Side-chain requirements for a helical minibinder against a SAM domain

The site posed a problem of mixed chemistry. On this SAM domain-containing protein from Panpulmonata, leucine, isoleucine, alanine and methionine side chains lay among acidic residues, glutamines and a histidine. A binder had to cover the nonpolar surface while offering partners to the polar groups beside it, since stripping water from such groups is costly unless new bonds replace it.

The target had the sequence: MSSSNSTRETSSSAGSPTRSQEFDMDVDHGMPRTDPGKWTVIEVYDFIQSMPGCCEYAEEFRSQEIDGQALLLLKEDHLMTAMNIKLGPALKICSKINTLKTDSATS

The starting binder, 85 residues long, had the sequence: QEASESERERERREFFYLARVEIRIIRRQLRRMAGEGDGRRRRRQWKRFIRSMRREMARFEESEEVREARREFRELMREIEEAAQ

The predicted pose of the binder on its target:
């Protein structure tokens, strides 16, 4: 079909989610997630990076050396005020942290 | 069940550990903002946060750790106010 050149869409939207895929983001790379309070800075980075709409803050968590112990202590106000995270992502992060706390306490 | 003073001590350690982390974060962001014009709202929020932390800290018994954190919060507050001048 030689008409493949005539029906092309040139104005393609480049809006893609900013998930940096320069490395494999598999959980196999990280340690077991049985105790989030013992996560390393890298594991926290991966945790934040995996959340939709929150990946842009992962570098700040890494740069500020937030490990699992600090992560579990952070609250919405601290995320928004000290780390300047927008309300939506801050609520998502806190919700996921609470889920981690509940899941690890089931035993 | 070692949940008596051991747990209280853990809560104290966690509070001051988080305080150190947050002071570092604010201080670093304050330095990054020095050349930017949109800092008034963030400085107000940081001052409010620092006042809240100092209020919470008053519930802990006096110690070297409490005194050091108190000094650091006071210093950070002055840094924020001077950056606005």
């Amino acid at each position: 079909m030689s008409s493949s050149n005539s029906t092309r869409e040139t104005s393609s939207s480049a809006g893609s989610p900013t998930r940096s895929q320069e490395f494999d983001m598999d959980v196999d790379h990280g340690m077991p997630r049985t105790d989030p309070g013992k996560w390393t800075v890298i594991e926290v980075y991966d945790f934040i990076q995996s959340m939709p709409g929150c990946c842009e803050y992962a570098e700040e968590f890494r740069s500020q050396e937030i490990d699992g112990q600090a992560l579990l202590l952070l609250k919405e106000d601290h995320l928004m005020t000290a780390m300047n995270i927008k309300l939506g992502p801050a609520l998502k992060i806190c919700s996921k942290i609470n889920t981690l706390k509940t899941d690890s306490a089931t035993s | 069940q070692e949940a008596s003073e051991s747990e209280r001590e853990r809560e104290r350690r966690e509070f001051f550990y988080l305080a150190r982390v947050e002071i570092r974060i604010i201080r670093r962001q304050l330095r990054r903002m020095a050349g930017e014009g949109d800092g008034r709202r963030r400085r107000r929020q940081w001052k409010r946060f620092i006042r809240s932390m100092r209020r919470e800290m008053a519930r802990f018994e006096e110690s070297e750790e409490v005194r050091e954190a108190r000094r650091e919060f006071r210093e950070l507050m002055r840094e924020i106010e001077e950056a606005a001048q």

All structures and binding outcomes described here were computed, and none rested on an affinity measurement.

The first helix of the binder supplied most of the starting interface. Its Glu14, Tyr17 and Leu18 lay over the target's Gln69, Ala70, Leu73 and Leu74, its Glu22, Ile25 and Ile26 met the region around the target's His78 and Ala82, and its Arg24, Arg28, Gln29 and Arg32 made polar bonds along the target's stretch from Glu60 to Glu65. Arg42, Trp46 and Phe49 contributed from the second helix. Every substitution was made in the binder, and each mutant was compared with the baseline, the best design obtained up to that point.

(1) With Leu18Asn and Arg28His, the binder was predicted to bind the target less avidly, and the starting design remained the baseline. Leu18 had rested against the target's Leu73 and Leu74, while Arg28 had donated a hydrogen bond to the backbone of the target's Ser63. The mutant could not be placed reliably, so its contacts were unknown. A polar amide would suit a leucine patch poorly, and histidine lacks the reach of arginine, but either substitution could have been responsible.

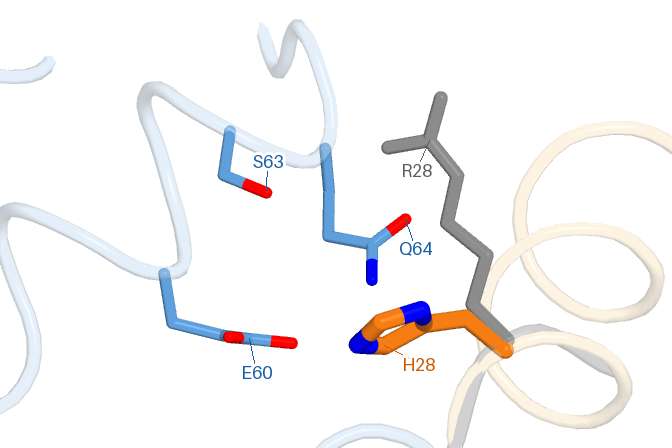
Arg28His near the target's Glu60, Ser63 and Gln64, with the mutant laid onto the earlier design's pose, the old side chain in gray, the new one in orange and target residues in blue. Each close-up shows one of several predicted models, with close polar atoms joined by dashes; the text goes by what most predictions agree on, which may be fewer bonds.

(2) Predicted binding with Glu14Asp and Phe73Met improved, and this mutant became the baseline. Asp14 touched the target's Leu73 as Glu14 had done, keeping the same charge on a shorter side chain. The binder's own position 73, in the third helix, made no persistent contact with the target as either phenylalanine or methionine. The contacts therefore did not explain the gain.

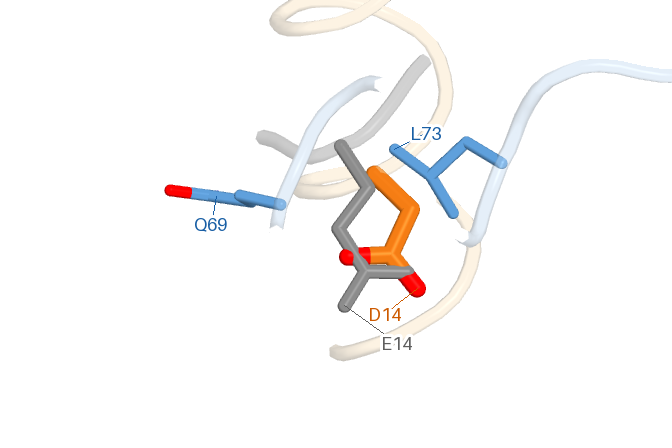
Glu14Asp beside the target's Gln69 and Leu73.

(3) Introduced into this binder, Ile25Phe was a severe setback for predicted binding and was discarded. Ile25 had nestled among the target's Gln64, Ile66, Ala82 and Met83, whereas the phenylalanine mutant had no dependable binding geometry. Because this substitution was made alone, the loss belonged to it. Both residues are hydrophobic, so the likely cause was shape: a space that accommodated a compact, branched side chain probably had no room for a rigid ring.

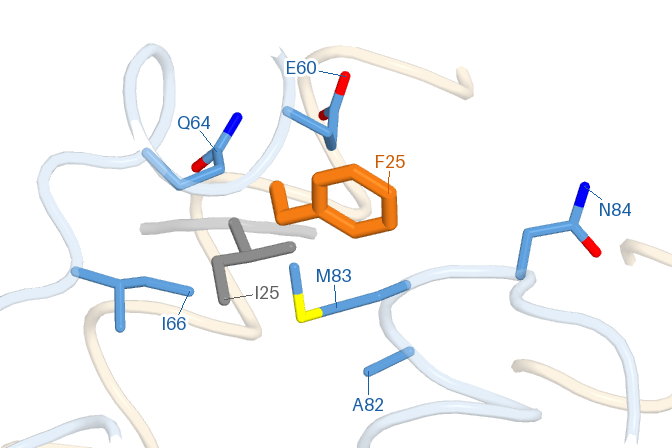
Ile25Phe among the target's Glu60, Gln64, Ile66, Ala82, Met83 and Asn84.

(4) The Glu22Leu mutant was predicted to bind far better and was adopted as the baseline. Glu22 had both lain against the target's His78 and formed a hydrogen bond with it; Leu22 kept only the nonpolar contact. That bond was evidently dispensable. A plausible reading was that the carboxylate had paid more for leaving water, close to the target's Leu74 and Ala82, than the bond returned, while leucine covered the histidine without that penalty. Leucine's strong preference for helices may also have helped.

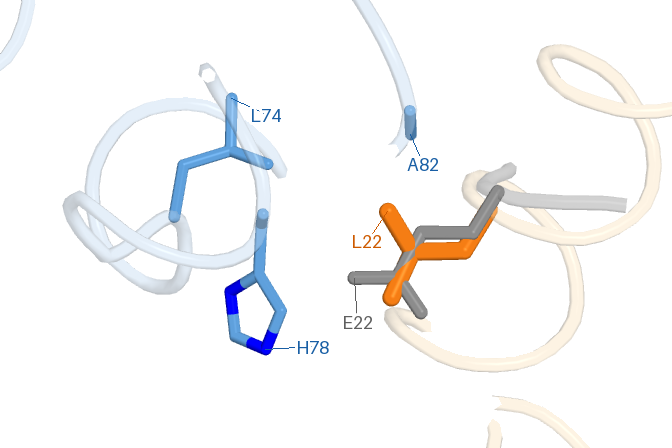
Glu22Leu with the target's Leu74, His78 and Ala82.

(5) With Leu18Ile and Gln29Lys, the binder was expected to bind more avidly, and both substitutions were carried forward. In the baseline, Leu18 had touched only Leu73 of the target, but Ile18 reached Ala70 and Leu74 as well. Lys29 turned the glutamine's hydrogen bond with the target's Glu60 into a salt bridge and lay along the target's Ala82 and Met83, a sensible arrangement for a hydrocarbon chain with a charged tip. Elsewhere, Arg28 gained a hydrogen bond to the target's Gln64 and Phe49 reached the target's Asp77, while Arg24 and Arg32 lost their salt bridges to the target's Glu65 and Glu60, respectively. The benefit could not be divided between the two substitutions.

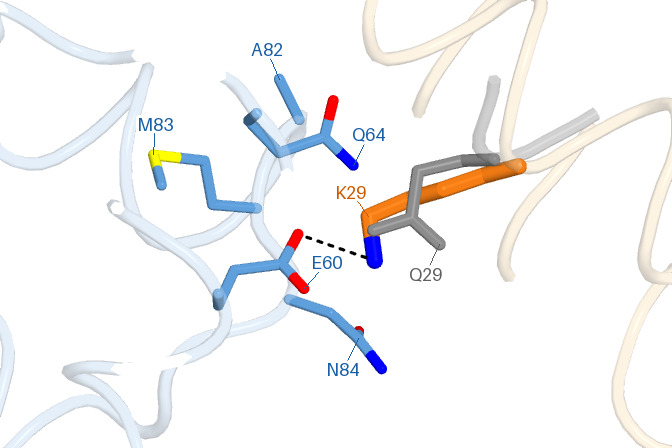
Gln29Lys with the target's Glu60, Gln64, Ala82, Met83 and Asn84.

(6) Modelled binding with Val21Ala and Lys29Met worsened, leaving the baseline unchanged. Val21 had only grazed the target's Ile66, and alanine lost even that. Met29 stayed against the target's Met83 but gave up Ala82 and, being uncharged, the salt bridge to Glu60. The binder's Arg32 recovered its own bridge to that glutamate, while Arg28 lost its bond to the target's Gln64. Arg32 may have been an inadequate replacement for the lysine, although the smaller residue at position 21 could also have contributed.

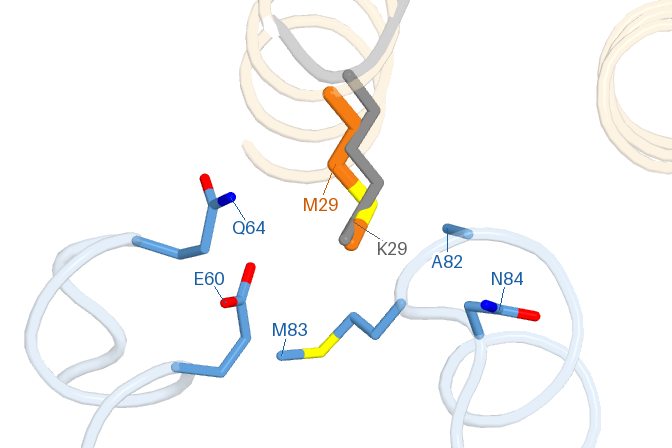
Lys29Met with the target's Glu60, Gln64, Ala82, Met83 and Asn84.

(7) Together, Asp14Val and Lys29Leu were a major setback for computed binding, and neither was retained. Asp14 had touched the target's Leu73 and Lys29 had paired with the target's Glu60, but no trustworthy complex emerged for the mutant. Leucine could not supply a charge to the glutamate, and valine is a relatively poor helix former. Either might have mattered; making both positions hydrophobic had not helped.

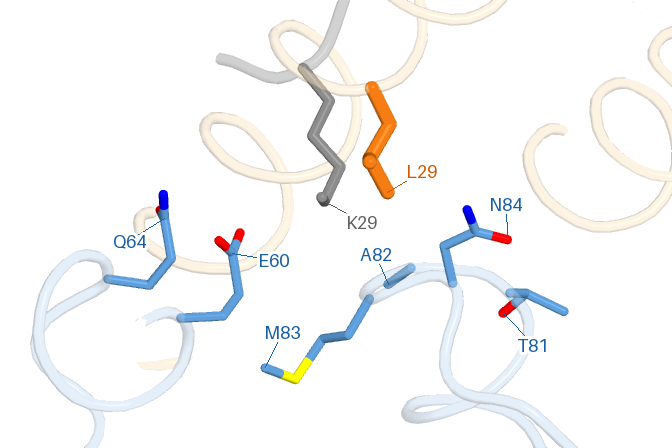
Lys29Leu near the target's Glu60, Gln64, Thr81, Ala82, Met83 and Asn84.

(8) The mutant carrying Ile18Phe and Trp46His was predicted to bind far worse and was dropped. Phe18 kept the target's Leu73 and Leu74 but exchanged Ala70 for His78. His46 bonded to the target's Asn84, whereas Trp46 had bonded to the backbone of Thr81. In the second helix, Gln45 gained the target's Thr81 and Asn84, and Phe49 its Ala82. In the first, Ile25 left the target's Ala82, and Arg24 and Arg28 lost their hydrogen bonds to the backbones of the target's Gln64 and Ser63. This pattern suggested that the binder had shifted, trading well-placed contacts for less useful ones.

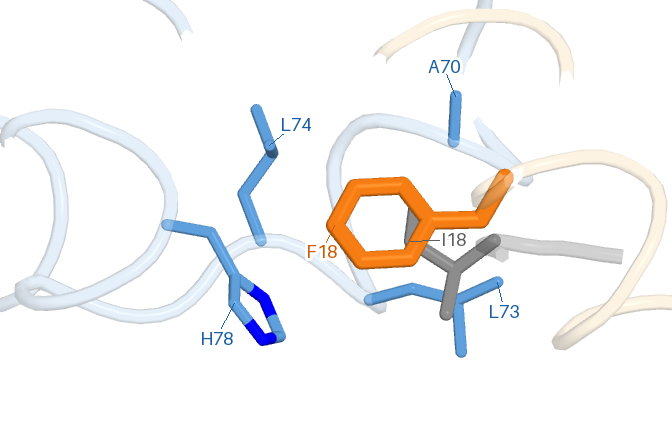
Ile18Phe against the target's Ala70, Leu73, Leu74 and His78.

(9) With Tyr17Ile and Trp46Phe, the binder was likely, by prediction, to hold the target less avidly, and the baseline stood. Tyr17 had hydrogen-bonded to the target's Asp67 while covering Gln69 and Ala70; Ile17 touched Gln69 and Leu73 without any such bond. Phe46 rested on the target's Thr81 but lacked the indole NH with which tryptophan had bound its backbone. Each substitution thus removed a donor from an aromatic position, which probably accounted for the decline, though their shares were unresolved.

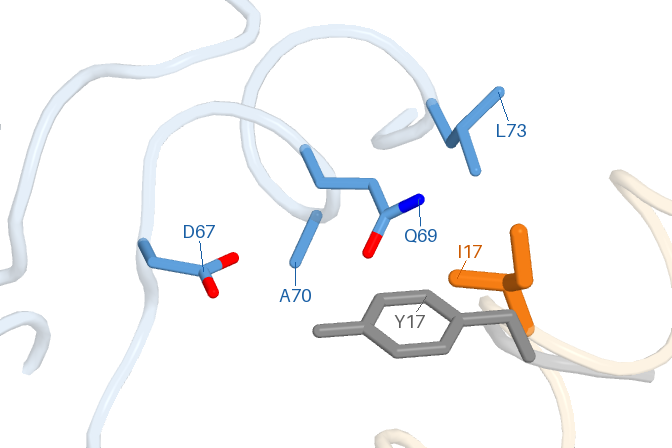
Tyr17Ile with the target's Asp67, Gln69, Ala70 and Leu73.

(10) Predicted binding with Leu22Ile and Lys29Arg declined, and the pair was set aside. Ile22 added the target's Ala82 to the existing contact with His78. Arg29 preserved the salt bridge to the target's Glu60 but no longer lay against Ala82 and Met83, and Arg28 lost its bond to the target's Gln64. Positive charge alone may therefore have been insufficient at position 29, although the altered branching at position 22 offered another explanation.

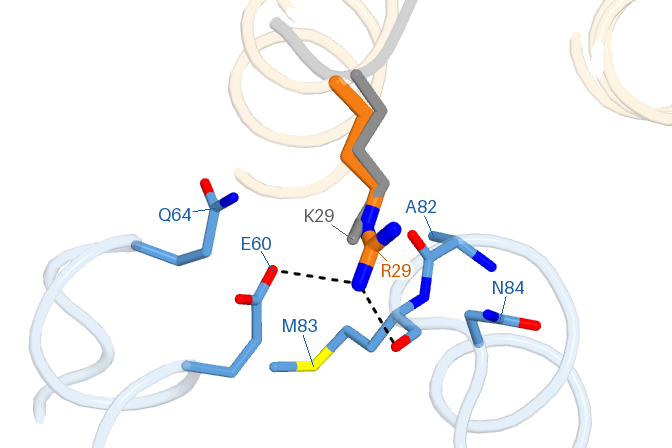
Lys29Arg with the target's Glu60, Gln64, Ala82, Met83 and Asn84.

(11) Introduced together, Asp14Trp and Arg42Ser were a setback for modelled binding and were not kept. Trp14 met the target's Leu73 just as aspartate had, and position 42 only brushed the target's Asn84 before and after. The differences lay elsewhere: Leu22 gained the target's Ala82 and Gln45 its Thr81 and Asn84, but Tyr17 lost its bond to the target's Asp67, Ile25 its contact with Ala82, and Phe49 its contact with Asp77. The bulky indole recruited no new partner and may have displaced the helix.

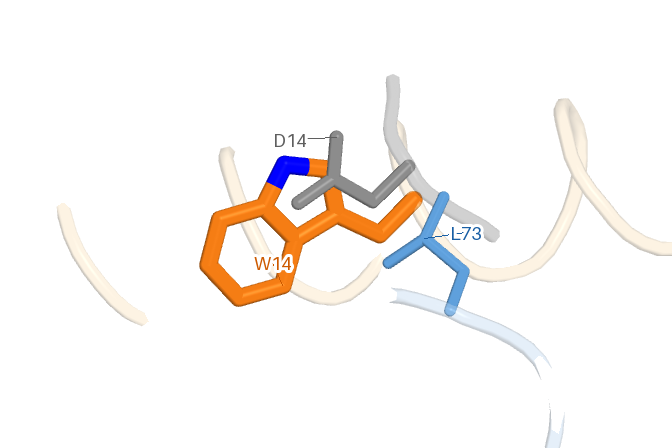
Asp14Trp beside the target's Leu73.

(12) The mutant with Leu22Ile and Ile26Val was computed to bind worse and was also dropped. Ile22 again reached the target's Ala82 in addition to His78, while the shorter Val26 retained only a marginal contact with Ala82, against which Ile26 had rested. Both mutants containing Ile22 had now fallen behind, consistent with a preference for leucine, whose branch point lies farther from the backbone and suits a helix better. Neither mutant, however, had tested Ile22 alone.

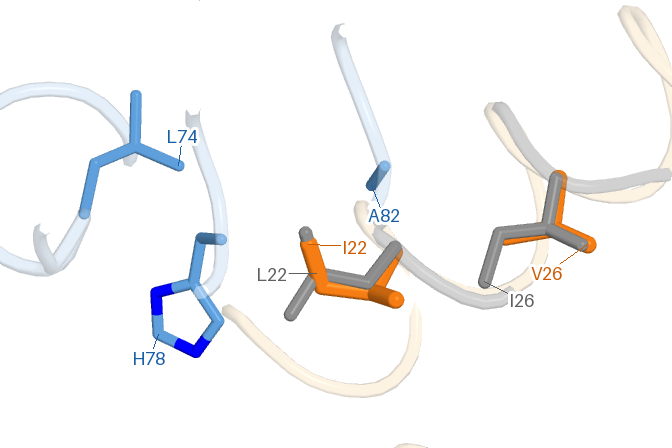
Leu22Ile and Ile26Val with the target's Leu74, His78 and Ala82.

(13) With Arg28Leu and Phe49Tyr, the binder was predicted to bind much less avidly, so the baseline was retained. Arg28 had formed hydrogen bonds with the target's Ser63 backbone and with Gln64, whereas leucine merely skimmed Gln64. Tyr49 gained a hydrogen bond to the target's His78 but lost the phenylalanine's contacts with Asp77 and Thr81. Removing a long donor from a polar surface was a credible cause, though the added hydroxyl might also have been poorly accommodated.

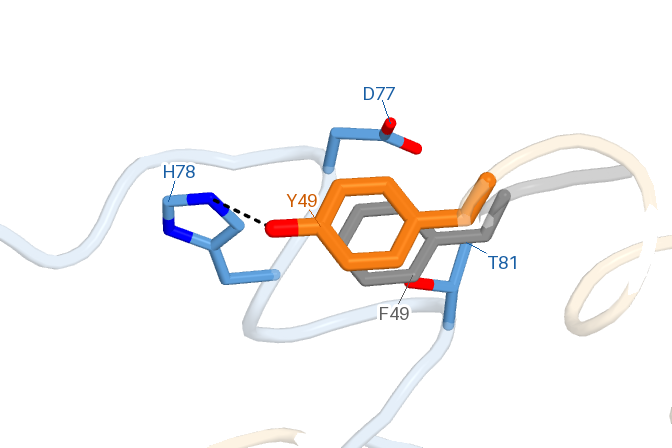
Phe49Tyr with the target's Asp77, His78 and Thr81.

(14) Computed binding with Ala34Gly and Phe49Leu improved, and this mutant became the baseline. Position 34, in a loop, had no lasting contact with the target in either form. Phe49 had pressed against the target's Asp77, His78 and Thr81, whereas Leu49 touched these and Ala82 only lightly, and Ile26 lost its contact with the target's Ala82. These thinner contacts did not account for the gain. Glycine may have eased the turn between the helices, or the smaller leucine may have relieved crowding.

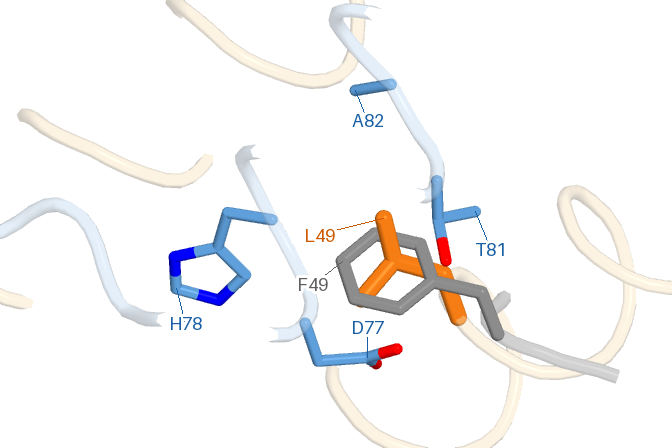
Phe49Leu with the target's Asp77, His78, Thr81 and Ala82.

(15) Introduced into this binder, Leu22Phe and Arg28Lys were a setback for predicted binding and were rejected. Phe22 spread beyond the target's His78 to Leu74 and Ala82. Lys28 kept the bond to the target's Ser63 backbone but lost both the hydrogen bond to Gln64 and the salt bridge to Glu65 that arginine made in this baseline. Gln45 gained the target's Thr81, and Tyr17 lost the target's Leu73. A lysine amine probably could not span the partners that a broad guanidinium had served, and the wider coverage by Phe22 either failed to compensate or was itself unfavorable.

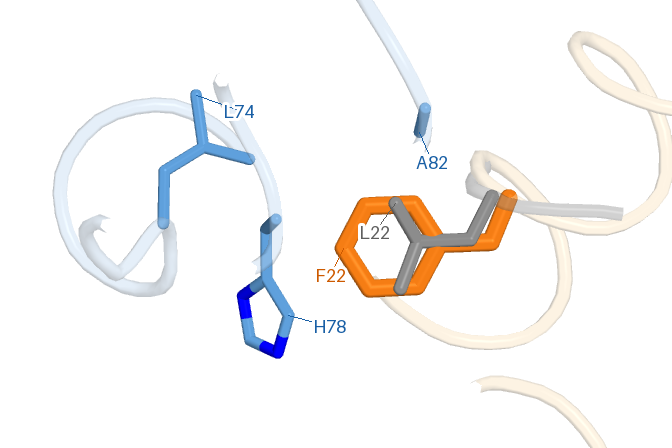
Leu22Phe with the target's Leu74, His78 and Ala82.

(16) The mutant with Ile23Met and Ala58Lys showed neither gain nor loss in predicted binding, and the baseline was kept. Neither position, in the first and second helices respectively, engaged the target consistently before or after substitution, which fitted the unchanged outcome.

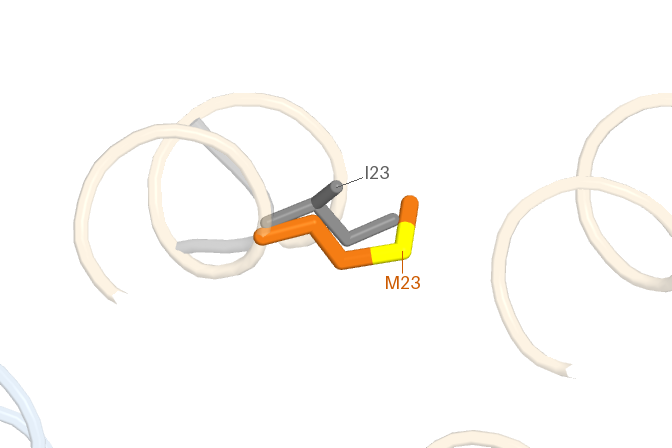
Ile23Met, with no target residue close enough to be drawn.

(17) With Ala3Met and Arg54Gln, the binder was expected to bind much as before, and the substitutions were not carried forward. Neither the old nor the new residues made sustained contact with the target, so the added bulk and lost charge apparently fell outside the interface.

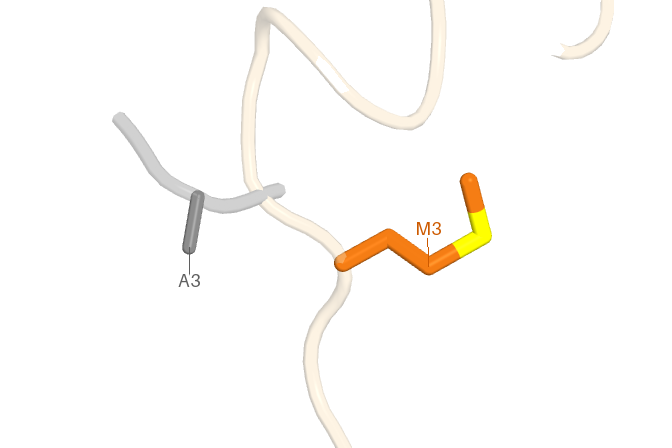
Ala3Met, with the old binder laid onto the new pose and no target residue close enough to be drawn.

The best design overall was mutant 14, which carried Glu14Asp, Leu18Ile, Glu22Leu, Gln29Lys, Ala34Gly, Phe49Leu and Phe73Met. It was predicted to bind far better than the starting design, and its interface was modelled with confidence.

Its sequence was: QEASESERERERRDFFYIARVLIRIIRRKLRRMGGEGDGRRRRRQWKRLIRSMRREMARFEESEEVREARREMRELMREIEEAAQ

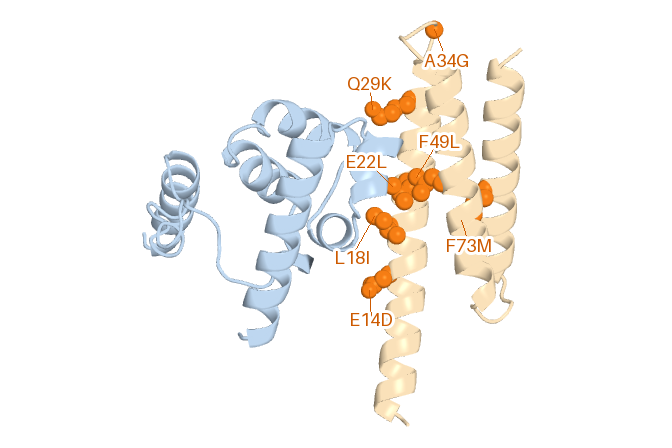
The whole final complex, with the target in pale blue, the binder in pale orange and the side chains that differ from the start as orange spheres.

Taken together, the predictions favored a first helix with medium-sized aliphatic side chains at its center: Ile18 over the target's Ala70, Leu73 and Leu74, Leu22 against its His78, and Ile25 against its Gln64 and Ala82. The firmest evidence, from single substitutions, was for leucine over glutamate at position 22 and against phenylalanine at position 25. Mutants with phenylalanine at 18 or 22 also fared worse, even where it touched additional target residues.

Around this center, the predictions favored side chains able to serve the target's polar groups, although this evidence came from paired substitutions. Tyr17 bonded to the target's Asp67, Trp46 to its Thr81 backbone, and Arg24, which was never varied, to its Gln64 backbone. Arg28 engaged the target's Ser63, Gln64 and Glu65, while Lys29 combined a salt bridge to the target's Glu60 with nonpolar contact at Ala82. The best design also had a small acidic residue at position 14 and leucine at 49. The changes to avoid, on these predictions, were bulky rings or polar groups in the aliphatic center, the loss of donors at 17, 28 and 46, and the replacement of Lys29, whether by a hydrophobic residue or by arginine.